Biochemist: Which surface does this antibody Fv cover on its target, a bacterial HicA family toxin from a type II toxin-antitoxin system?

The target: MTRLPRVTGRELVGALQRAGYRLTHIRGSHHYLRRGEGPGLVVVPVHGNRDLPTGTLRAILRQAGIAPELLLPRMLAWRGASTQRCR

The starting design: VH: QVQLVQSGAEVKKPGASVKVSCKASGYTFDDSQMNWVRQAPRQGLEWMGMISFDLDLTRYAQKFKDRVTMTRDTSTSTVYMELSSLRSEDTAVYYCARKEDDDDDDDGTEYWGQGTLVTVSS VL: DIVMTQTPLSLSVTPGQPASISCRSSESLVDFEGYTMLYWYLHKPGQPPQLLIYLASNRASGVPDRFSGSGSGTDFTLKISRVEAEDVGVYYCMQSLEFPYTFGGGTKVEIK

Co-folded model of the target and the binder:
């Protein structure tokens, strides 16, 4: 069973966009991303710099068929300079 | 109470740029976005784009993408919309607008700036 | 881009009478979760736009109950059960299903 890293919704949206997902709209905290014209719609909750609950992250990855390598440090660190903010 | 206060009216010549500010007060941080909407005389409302505070990204309507830049200054809670290469058809009232709630679904609460008239004339 | 078409372009209404405004989208506005991403605004002269209806049928806070929205998919209606003088202005539908967000062309409501 693969352990999932701790990631924020912001970081997951960034990783998805680098993997070719397109942000289609935002409703409240829910960020909607699509890859191509297929049924691969992903909904990511973004709540400031809070980490996604592990169960939520796992459900998003499973539902979308997203490979865990999207969570590699270099994929997440693409926005790294701005993530040095105090919490 | 959240308020959005925009900079004052501007008169510009064709080819110039304008930078409209939108300062938020009564609130500090949120996970929402700021949208910009304009209305030219005798025309309808037109969405120009948005800037996400939480994602550090922008989305622009295709019509404006080569001429518009949206930025923010978190230290002053101010968002800016800059439109370059102005034409007479850019004469419009420009509005900023945002949602209040950062932890909820769309609940129907929105805040709008008072509008900024930009006039482009020879 | 999703095209939003409003009819009529204008209404002239006797005070106290009903008004009905139609909005049609070029694509279904129902999102993945079943929400209908359709909004109605009133734009009065000298004021910023005011949200009236969100998610097709929900009244925004402070909006009188004489306003109601209905519809799903691509066909939407805003109804005013009894038009009052304060209801004068231009009404717009807007979709937020997909960027770029787009407005209908507007419906001007006047009092006879």
């Amino acid at each position: 069973m693969t352990r999932l890293p701790r990631v924020t919704g912001r970081e997951l949206v960034g990783a998805l966009q680098r993997a070719g997902y397109r942000l289609t709209h935002i409703r409240g905290s829910h960020h909607y991303l699509r890859r191509g014209e297929g049924p691969g719609l992903v909904v990511v909750p973004v709540h400031g710099n809070r980490d996604l609950p592990t169960g939520t992250l796992r459900a998003i990855l499973r539902q979308a068929g997203i490979a865990p390598e999207l969570l590699l440090p270099r994929m997440l660190a693409w926005r790294g300079a701005s993530t040095q903010r105090c919490r | 109470q959240v308020q959005l206060v925009q900079s004052g009216a501007e008169v510009k010549k064709p080819g110039a740029s304008v930078k409209v500010s939108c300062k938020a007060s009564g609130y500090t941080f949120d996970d929402s976005q700021m949208n910009w909407v304009r209305q030219a005389p005798r025309q309808g409302l037109e969405w120009m784009g948005m800037i996400s505070f939480d994602l550090d990204l922008t989305r622009y309507a295709q019509k404006f993408k080569d001429r518009v830049t949206m930025t923010r200054d978190t230290s002053t809670s101010t968002v800016y919309m800059e439109l370059s290469s102005l034409r007479s058809e850019d004469t419009a009232v420009y509005y900023c607008a945002r949602k209040e709630d950062d932890d909820d679904d769309d609940d129907g609460t929105e805040y709008w700036g008072q509008g900024t008239l930009v006039t482009v004339s020879s | 881009d999703i095209v939003m078409t409003q009819t009529p372009l204008s209404l002239s209404v006797t005070p106290g009478q009903p008004a009905s405004i139609s909005c049609r989208s070029s694509e279904s506005l129902v999102d993945f979760e079943g929400y209908t991403m359709l909004y109605w605004y009133l734009h009065k002269p000298g004021q910023p736009p005011q949200l009236l209806i969100y998610l097709a049928s929900n009244r925004a806070s402070g909006v009188p109950d004489r306003f109601s929205g209905s519809g799903s998919g691509t066909d939407f209606t805003l109804k005013i059960s009894r038009v009052e003088a304060e209801d004068v202005g231009v009404y717009y539908c807007m979709q937020s299903l997909e960027f770029p967000y787009t407005f209908g062309g507007g419906t001007k409501v006047e009092i006879k």

Structural biologist: The surface in question spans strands, adjoining loops and neighbouring helices, though the starting design has no reliable placement. Every structure and outcome here is computed, with nothing measured at the bench. Binder residues carry H: or L: for heavy or light chain, target residues have no prefix, and each chain is numbered sequentially.

Biochemist: What does H:D31Y + L:E33A + L:M37Y do?

Structural biologist: The original contacts are unknown, and the mutant comes out behind in the prediction. It trades acids and a methionine for aromatics and alanine, but remains unplaced, so the structure offers no reason.

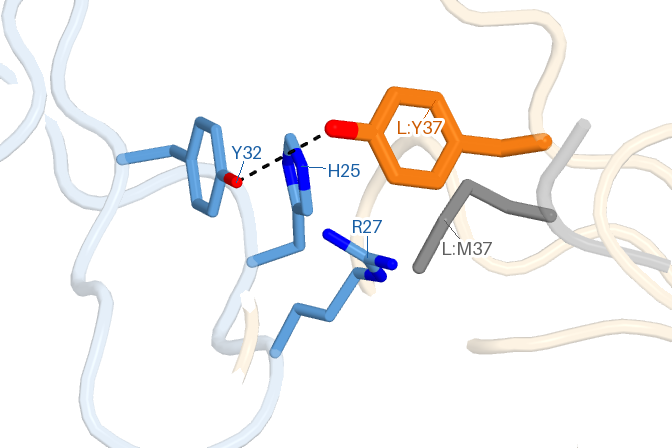
L:M37Y near His25, Arg27 and Tyr32, with the old side chain gray, the new one orange and target residues blue. Here and below, any dashes link polar atoms that lie close in one sampled model; the text counts only contacts that most of the models share.

Biochemist: And H:M50W + H:L57D + H:D105I + H:D106N, in CDR-H2 and CDR-H3?

Structural biologist: These replacements are predicted to be tolerated, changing little. No dependable interface emerges, and the starting design stays.

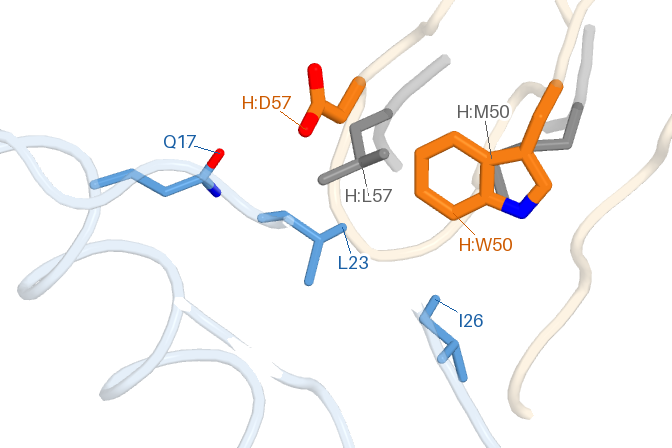
H:M50W + H:L57D with Gln17, Leu23 and Ile26.

Biochemist: What about H:D31Y + H:L55F + L:S96D + L:P100R?

Structural biologist: That is a predicted loss, again without trustworthy contacts. Both losing mutants share H:D31Y, but neither isolates it.

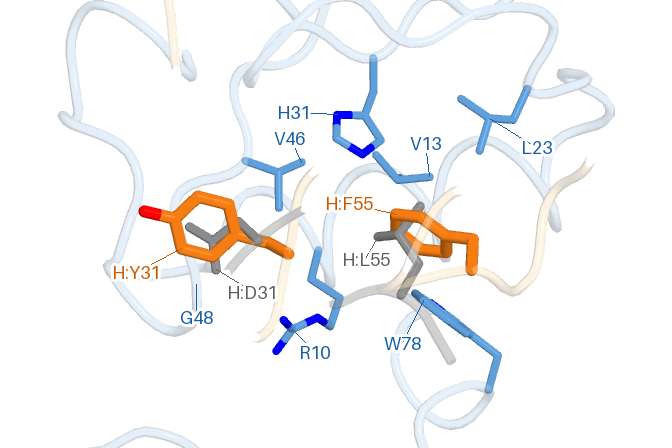
H:L55F + H:D31Y amid Arg10, Val13, His31 and Val46.

Biochemist: H:D31G + H:D101Y + H:D102S removes three acids. What happens?

Structural biologist: Predicted affinity increases, making this the best design so far. The binder now has a defined position, with H:Tyr101 against Gly28 and Ser29, while H:Gly31 and H:Ser102 make no persistent contact. A flat ring may suit that loop, whose small residues leave backbone accessible, though any of the replacements could contribute.

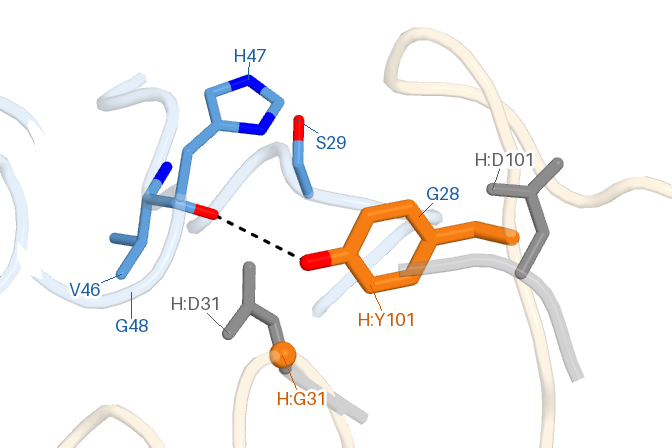
H:D101Y + H:D31G with Gly28, Ser29 and Val46 to Gly48.

Biochemist: From there, H:L55N + H:Y101V + L:E33D?

Structural biologist: Besides the tyrosine's loop contact, H:Leu55 rests against Arg10, Val13 and His31. L:Glu33 forms a salt bridge with Arg27, hydrogen-bonds to His30 and Tyr32, and touches Val43. The mutant is a poorer predicted binder. Its placement becomes uncertain, perhaps because valine and aspartate lack reach and asparagine offers less nonpolar surface.

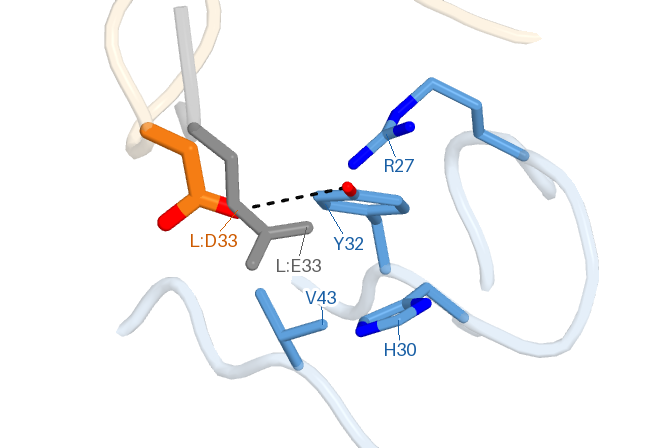
L:E33D with Arg27, His30, Tyr32 and Val43.

Biochemist: How does H:D54E + H:D106L + L:D31L fare?

Structural biologist: H:Asp54 lies against Val46, H:Asp106 grazes Arg27 and Gly28, and L:Asp31 hydrogen-bonds to His25 and Tyr32. The predicted loss is large, with no settled complex. Leucine's side chain cannot make those bonds, and removing acids near Arg27 may add to the cost.

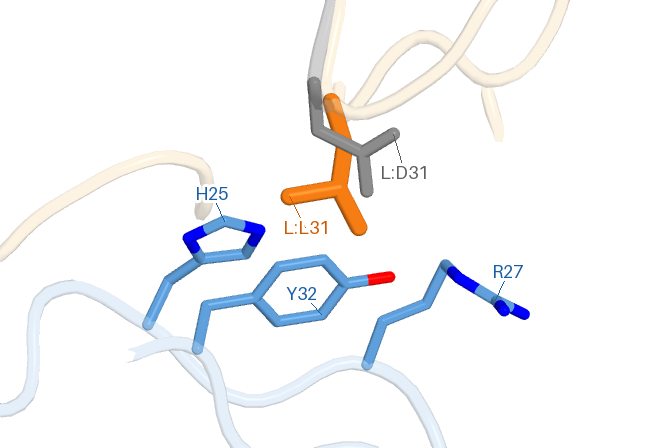
L:D31L overlaid on the earlier pose, with His25, Arg27 and Tyr32.

Biochemist: And H:D54W + H:R59K + H:D104S?

Structural biologist: H:Asp54 meets Val46, H:Arg59 hydrogen-bonds to Gln17, and H:Asp104 bonds to Ser29 and His47. Predicted affinity decreases sharply, and the arrangement is no longer reliable. Tryptophan may crowd its site, while lysine and serine may miss the old polar partners.

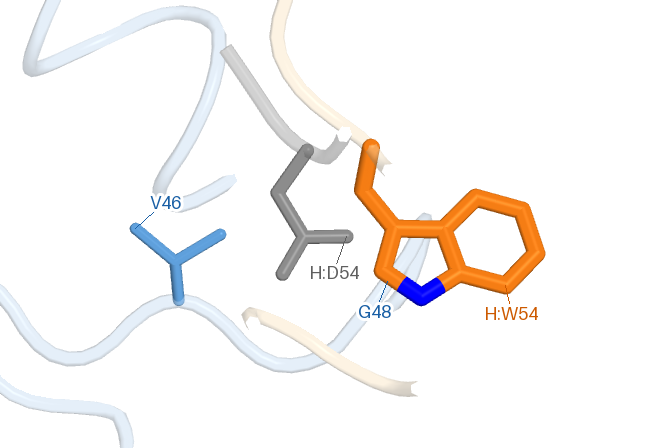
H:D54W with Val46 and Gly48.

Biochemist: What of L:M37D + L:E98A?

Structural biologist: L:Met37 leans on His25 and Arg27, while L:Glu98 skims Arg22, Thr24 and His25. This mutant comes out ahead in the prediction and is carried forward. Both new residues make only light contact. Elsewhere, H:Gln33 now meets Ile26, L:Glu33 presses against His30 and L:Tyr101 against His25, although L:Asp31 loses its His25 bond. Negative charge near Arg27 may help, as may the neighbours' resettling.

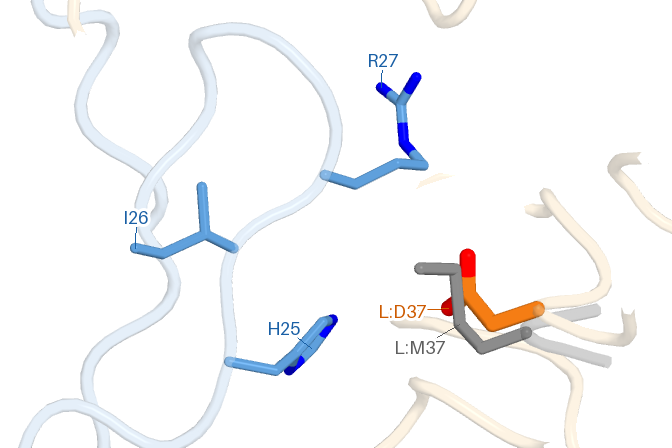
L:M37D with His25, Ile26 and Arg27.

Biochemist: Next, H:T58Y + L:E33V + L:F99Q + L:Y101V?

Structural biologist: H:Thr58 has no regular partner, but L:Glu33 engages Arg27, His30 and Tyr32. L:Phe99 covers Leu23 to His25 and pairs backbones with Thr24, while L:Tyr101 touches His25 and bonds to Ile26's backbone. The set is predicted to be very damaging and leaves the binder unplaced. Losing the salt bridge together with the rings along that strand is a plausible cause.

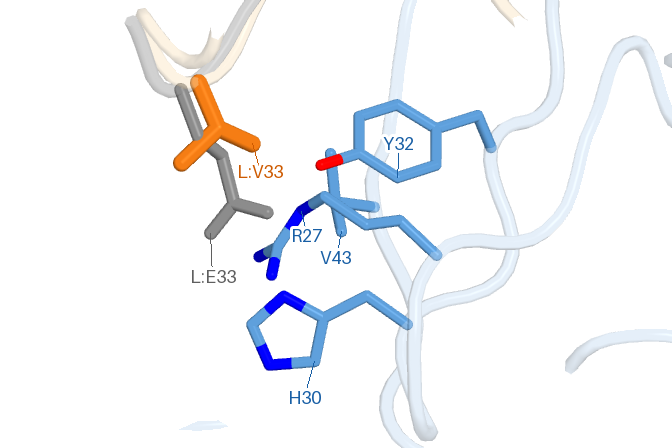
L:E33V overlaid on the earlier pose, with Arg27, His30, Tyr32 and Val43.

Biochemist: What happens with H:L55Y + H:Y101N + L:F32Y?

Structural biologist: H:Leu55 touches Arg10, Val13 and His31; H:Tyr101, Gly28 and Ser29; and L:Phe32, Leu41 and Val43. Predicted affinity decreases. H:Tyr55 gains a hydrogen bond to His31, L:Tyr32 one to Gln63, and L:Asp37 a salt bridge to Arg27. However, H:Asn101 only brushes the loop and H:Asp104 releases Ser29, so the looser hold there may outweigh the new bonds.

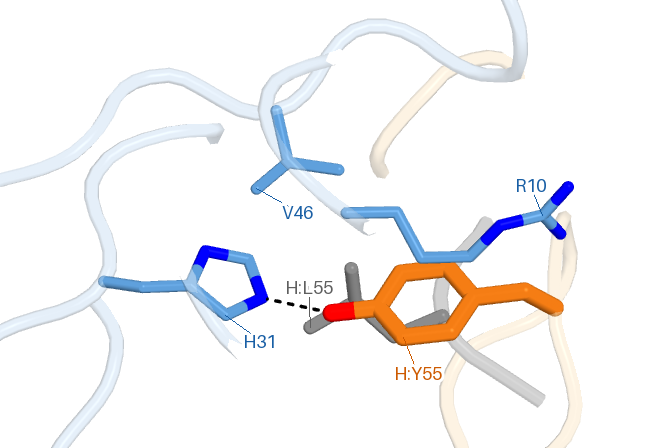
H:L55Y with Arg10, His31 and Val46, the old binder overlaid on the new pose.

Biochemist: And H:Q33M + H:S52T + H:L57T?

Structural biologist: H:Gln33 sits against Ile26 and H:Leu57 against Leu23, while H:Ser52 has no consistent partner. This is a predicted gain and becomes the best design so far. H:Met33 keeps the Ile26 contact, H:Thr52 grazes Leu23 and Ile26, and H:Thr57 hydrogen-bonds to Gln17. H:Asp54 also reaches Arg10, though H:Leu55 leaves His31 and L:Glu33 leaves Val43. Methionine plausibly suits nonpolar Ile26, and a hydroxyl suits Gln17, but their contributions cannot be separated.

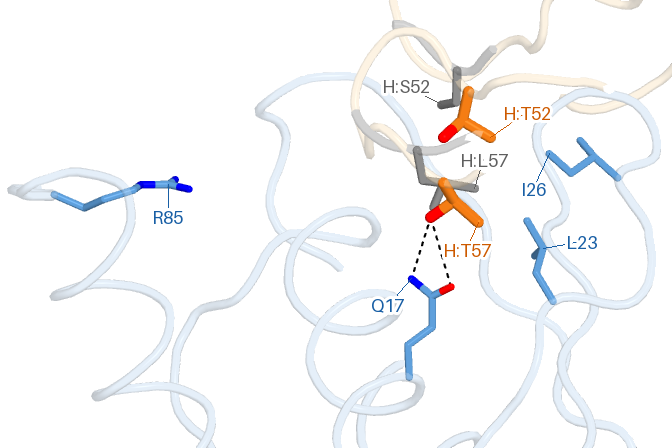
H:L57T + H:S52T with Gln17, Leu23 and Ile26.

Biochemist: How about H:D30Q + L:D31Y + L:Y35Q?

Structural biologist: H:Asp30 just reaches Gly48, L:Asp31 pairs with Arg27 and bonds to Tyr32, and L:Tyr35 lies against Arg27. The mutant falls far behind in the prediction, with no dependable placement. Arginine favors both acids and aromatic faces, so removing these partners probably hurts.

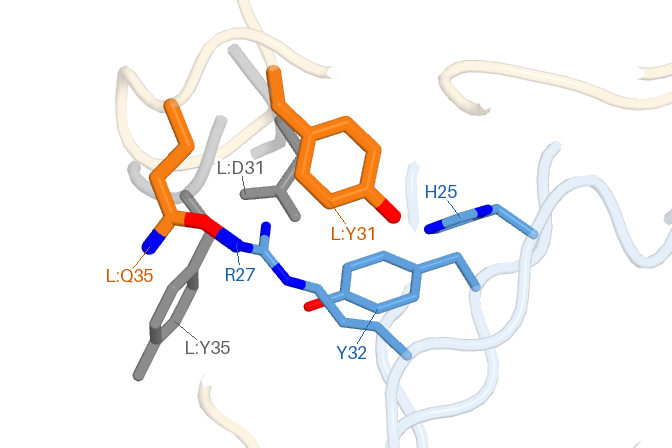
L:D31Y + L:Y35Q with His25, Arg27 and Tyr32.

Biochemist: And H:D54E + H:D106Q + L:Y35S + L:F99I?

Structural biologist: In order, the old residues contact Arg10, Gly28's backbone, Arg27, and Leu23 to His25. The result is a much poorer predicted binder whose position is unresolved. Serine and isoleucine may be inadequate substitutes for broad rings, though the heavy-chain replacements could also matter.

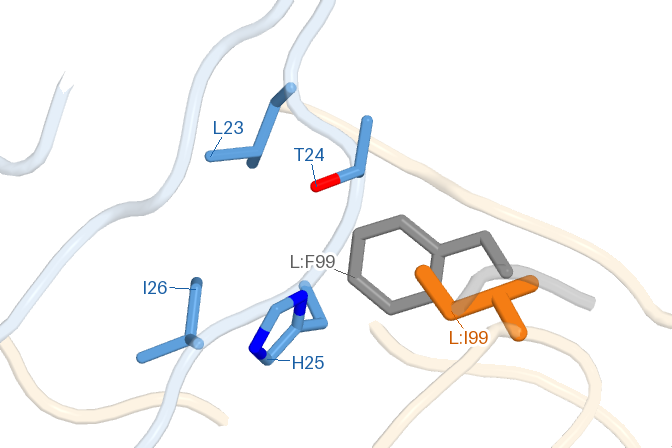
L:F99I with Leu23 to Ile26.

Biochemist: What does H:F29S + H:M34I + H:E100D + L:A98E do?

Structural biologist: None of those heavy-chain residues steadily touches the target, and L:Ala98, reverting to glutamate, skims Thr24 and His25. The combination is predicted to be advantageous and is kept. The new residues make little contact, with H:Ser29 just reaching Arg10. However, H:Asp30's backbone now bonds to Arg10, and H:Tyr101 leaves Gly28 to meet Ile26 and hydrogen-bond to His31, while H:Asp104 loses its Ser29 bonds. The benefit may come indirectly, through loop shape.

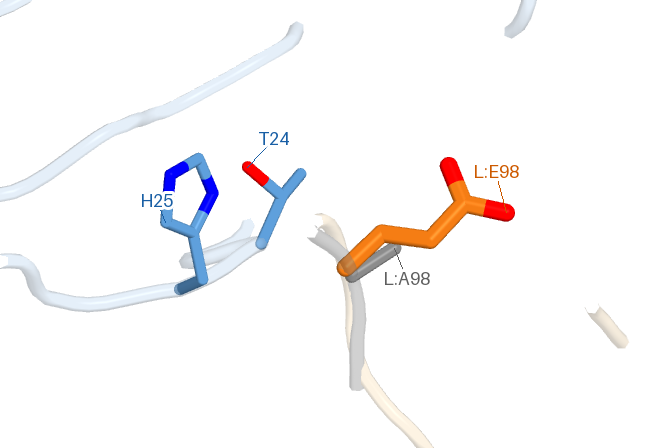
L:A98E with Thr24 and His25.

Biochemist: Then H:D30N + H:D105S + H:D106N + L:F99Y?

Structural biologist: H:Asp30's backbone bonds to Arg10 and Gly48, H:Asp105 pairs with Arg27, H:Asp106 lies nearby, and L:Phe99 covers Leu23 to His25. Predicted affinity decreases greatly. L:Tyr99 preserves the strand contacts, but the new heavy-chain residues disengage and H:Asp54 loses its salt bridge to Arg10. That points toward the missing acids more than the added hydroxyl.

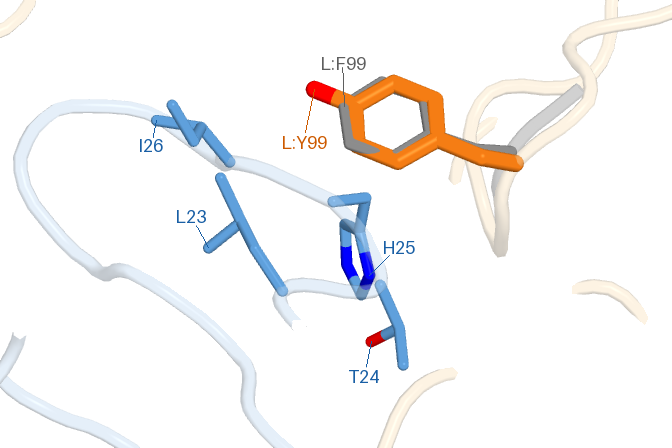
L:F99Y with Leu23 to Ile26.

Biochemist: What about H:S29F + H:L55P?

Structural biologist: H:Ser29 brushes Arg10, and H:Leu55 rests on Arg10 and Val13. The pair brings a large predicted loss. H:Pro55 meets Gly14 instead, H:Phe29 makes no lasting contact, and the bonds from H:Asp30 to Arg10 and H:Tyr101 to His31 vanish. Proline may distort CDR-H2, while restoring phenylalanine may undo the earlier loop adjustment.

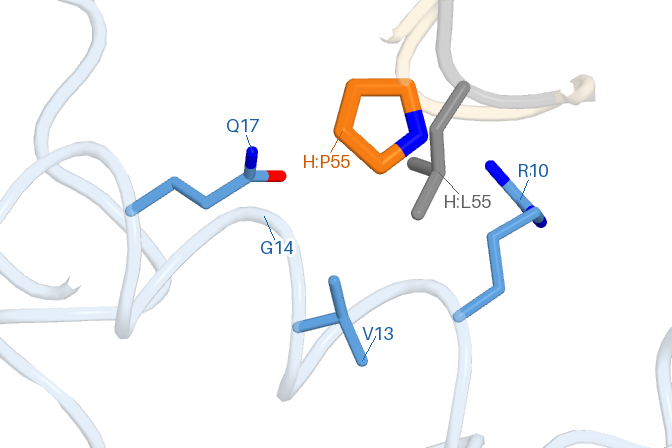
H:L55P with Arg10, Val13, Gly14 and Gln17.

Biochemist: And H:Y101F + L:Y35E + L:F99K?

Structural biologist: H:Tyr101 touches Ile26, Ser29 and Val46 and bonds to His31, L:Tyr35 flanks Arg27, and L:Phe99 lines the strand. These replacements are predicted to be severely damaging, leaving no credible arrangement. Phenylalanine lacks the hydrogen-bonding hydroxyl, two rings disappear, and lysine may be repelled by this basic surface.

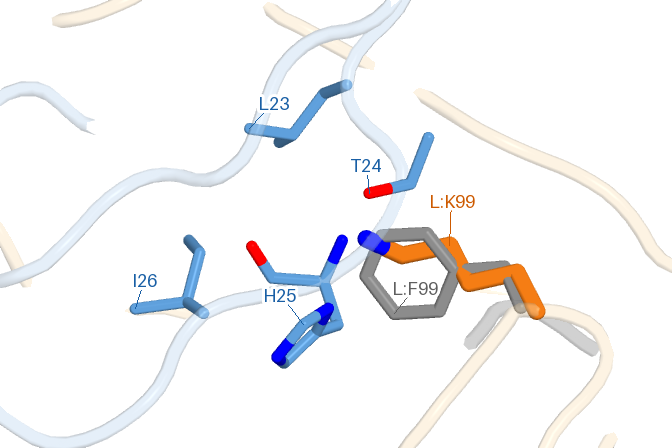
L:F99K overlaid on the earlier pose, with Leu23 to Ile26.

Biochemist: How does H:D103Q + H:D105F + L:E33Y fare?

Structural biologist: H:Asp103 forms a salt bridge with Arg50, as H:Asp105 and L:Glu33 do with Arg27. The mutant comes out far behind in the prediction. H:Gln103's backbone bonds to Ser29, H:Phe105 grazes Gly28, and L:Tyr33 lies against His30, Tyr32 and Val43. These contacts apparently cannot make up for the lost charge pairs, and H:Tyr101 also loses its His31 bond.

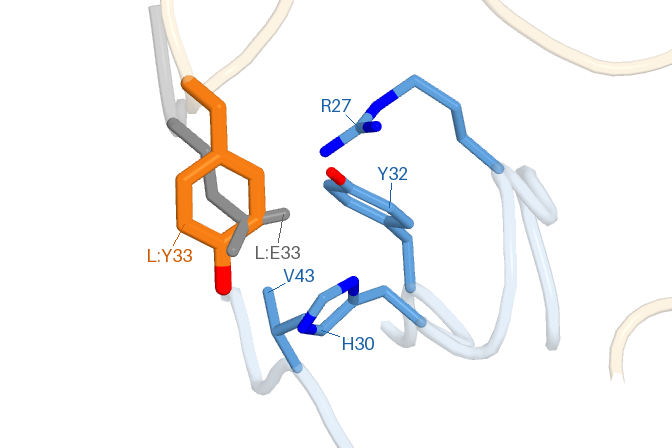
L:E33Y with Arg27, His30, Tyr32 and Val43.

Biochemist: Which design is best overall?

Structural biologist: The one carrying H:F29S + H:D31G + H:Q33M + H:M34I + H:S52T + H:L57T + H:E100D + H:D101Y + H:D102S + L:M37D. It is a far better predicted binder than the start, with a confidently modelled interface.

Its sequence: VH: QVQLVQSGAEVKKPGASVKVSCKASGYTSDGSMINWVRQAPRQGLEWMGMITFDLDTTRYAQKFKDRVTMTRDTSTSTVYMELSSLRSEDTAVYYCARKDYSDDDDDGTEYWGQGTLVTVSS VL: DIVMTQTPLSLSVTPGQPASISCRSSESLVDFEGYTDLYWYLHKPGQPPQLLIYLASNRASGVPDRFSGSGSGTDFTLKISRVEAEDVGVYYCMQSLEFPYTFGGGTKVEIK

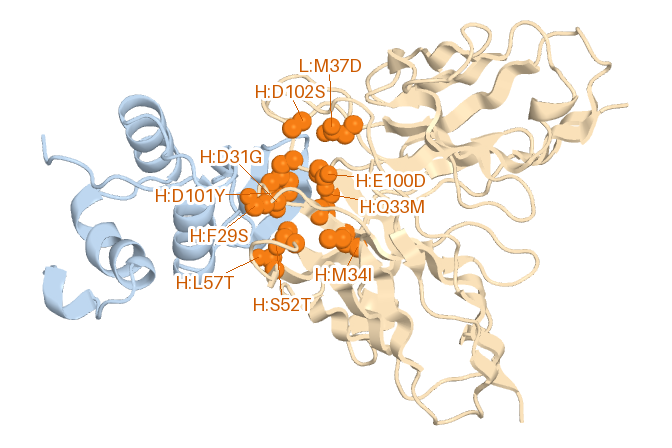
The whole final complex, with the target pale blue, the binder pale orange and side chains that differ from the start as orange spheres.

Biochemist: So what does this target want from a binder?

Structural biologist: The predictions favor acids facing its arginines: L:Asp31, L:Glu33 and H:Asp105 around Arg27, H:Asp54 at Arg10, and H:Asp103 at Arg50. They favor aromatics too, with L:Tyr35 against Arg27, L:Phe99 and L:Tyr101 along Leu23 to Ile26, and H:Tyr101 reaching Ile26, Ser29 and His31. Nonpolar H:Met33 and H:Leu55 cover Ile26 and Val13, while small, polar H:Thr57 meets Gln17.

Because the replacements come in groups, individual preferences remain inferences. Still, the predictions argue against neutralizing the acids around Arg27, trading the interface rings for smaller or charged side chains, and putting proline in place of H:Leu55.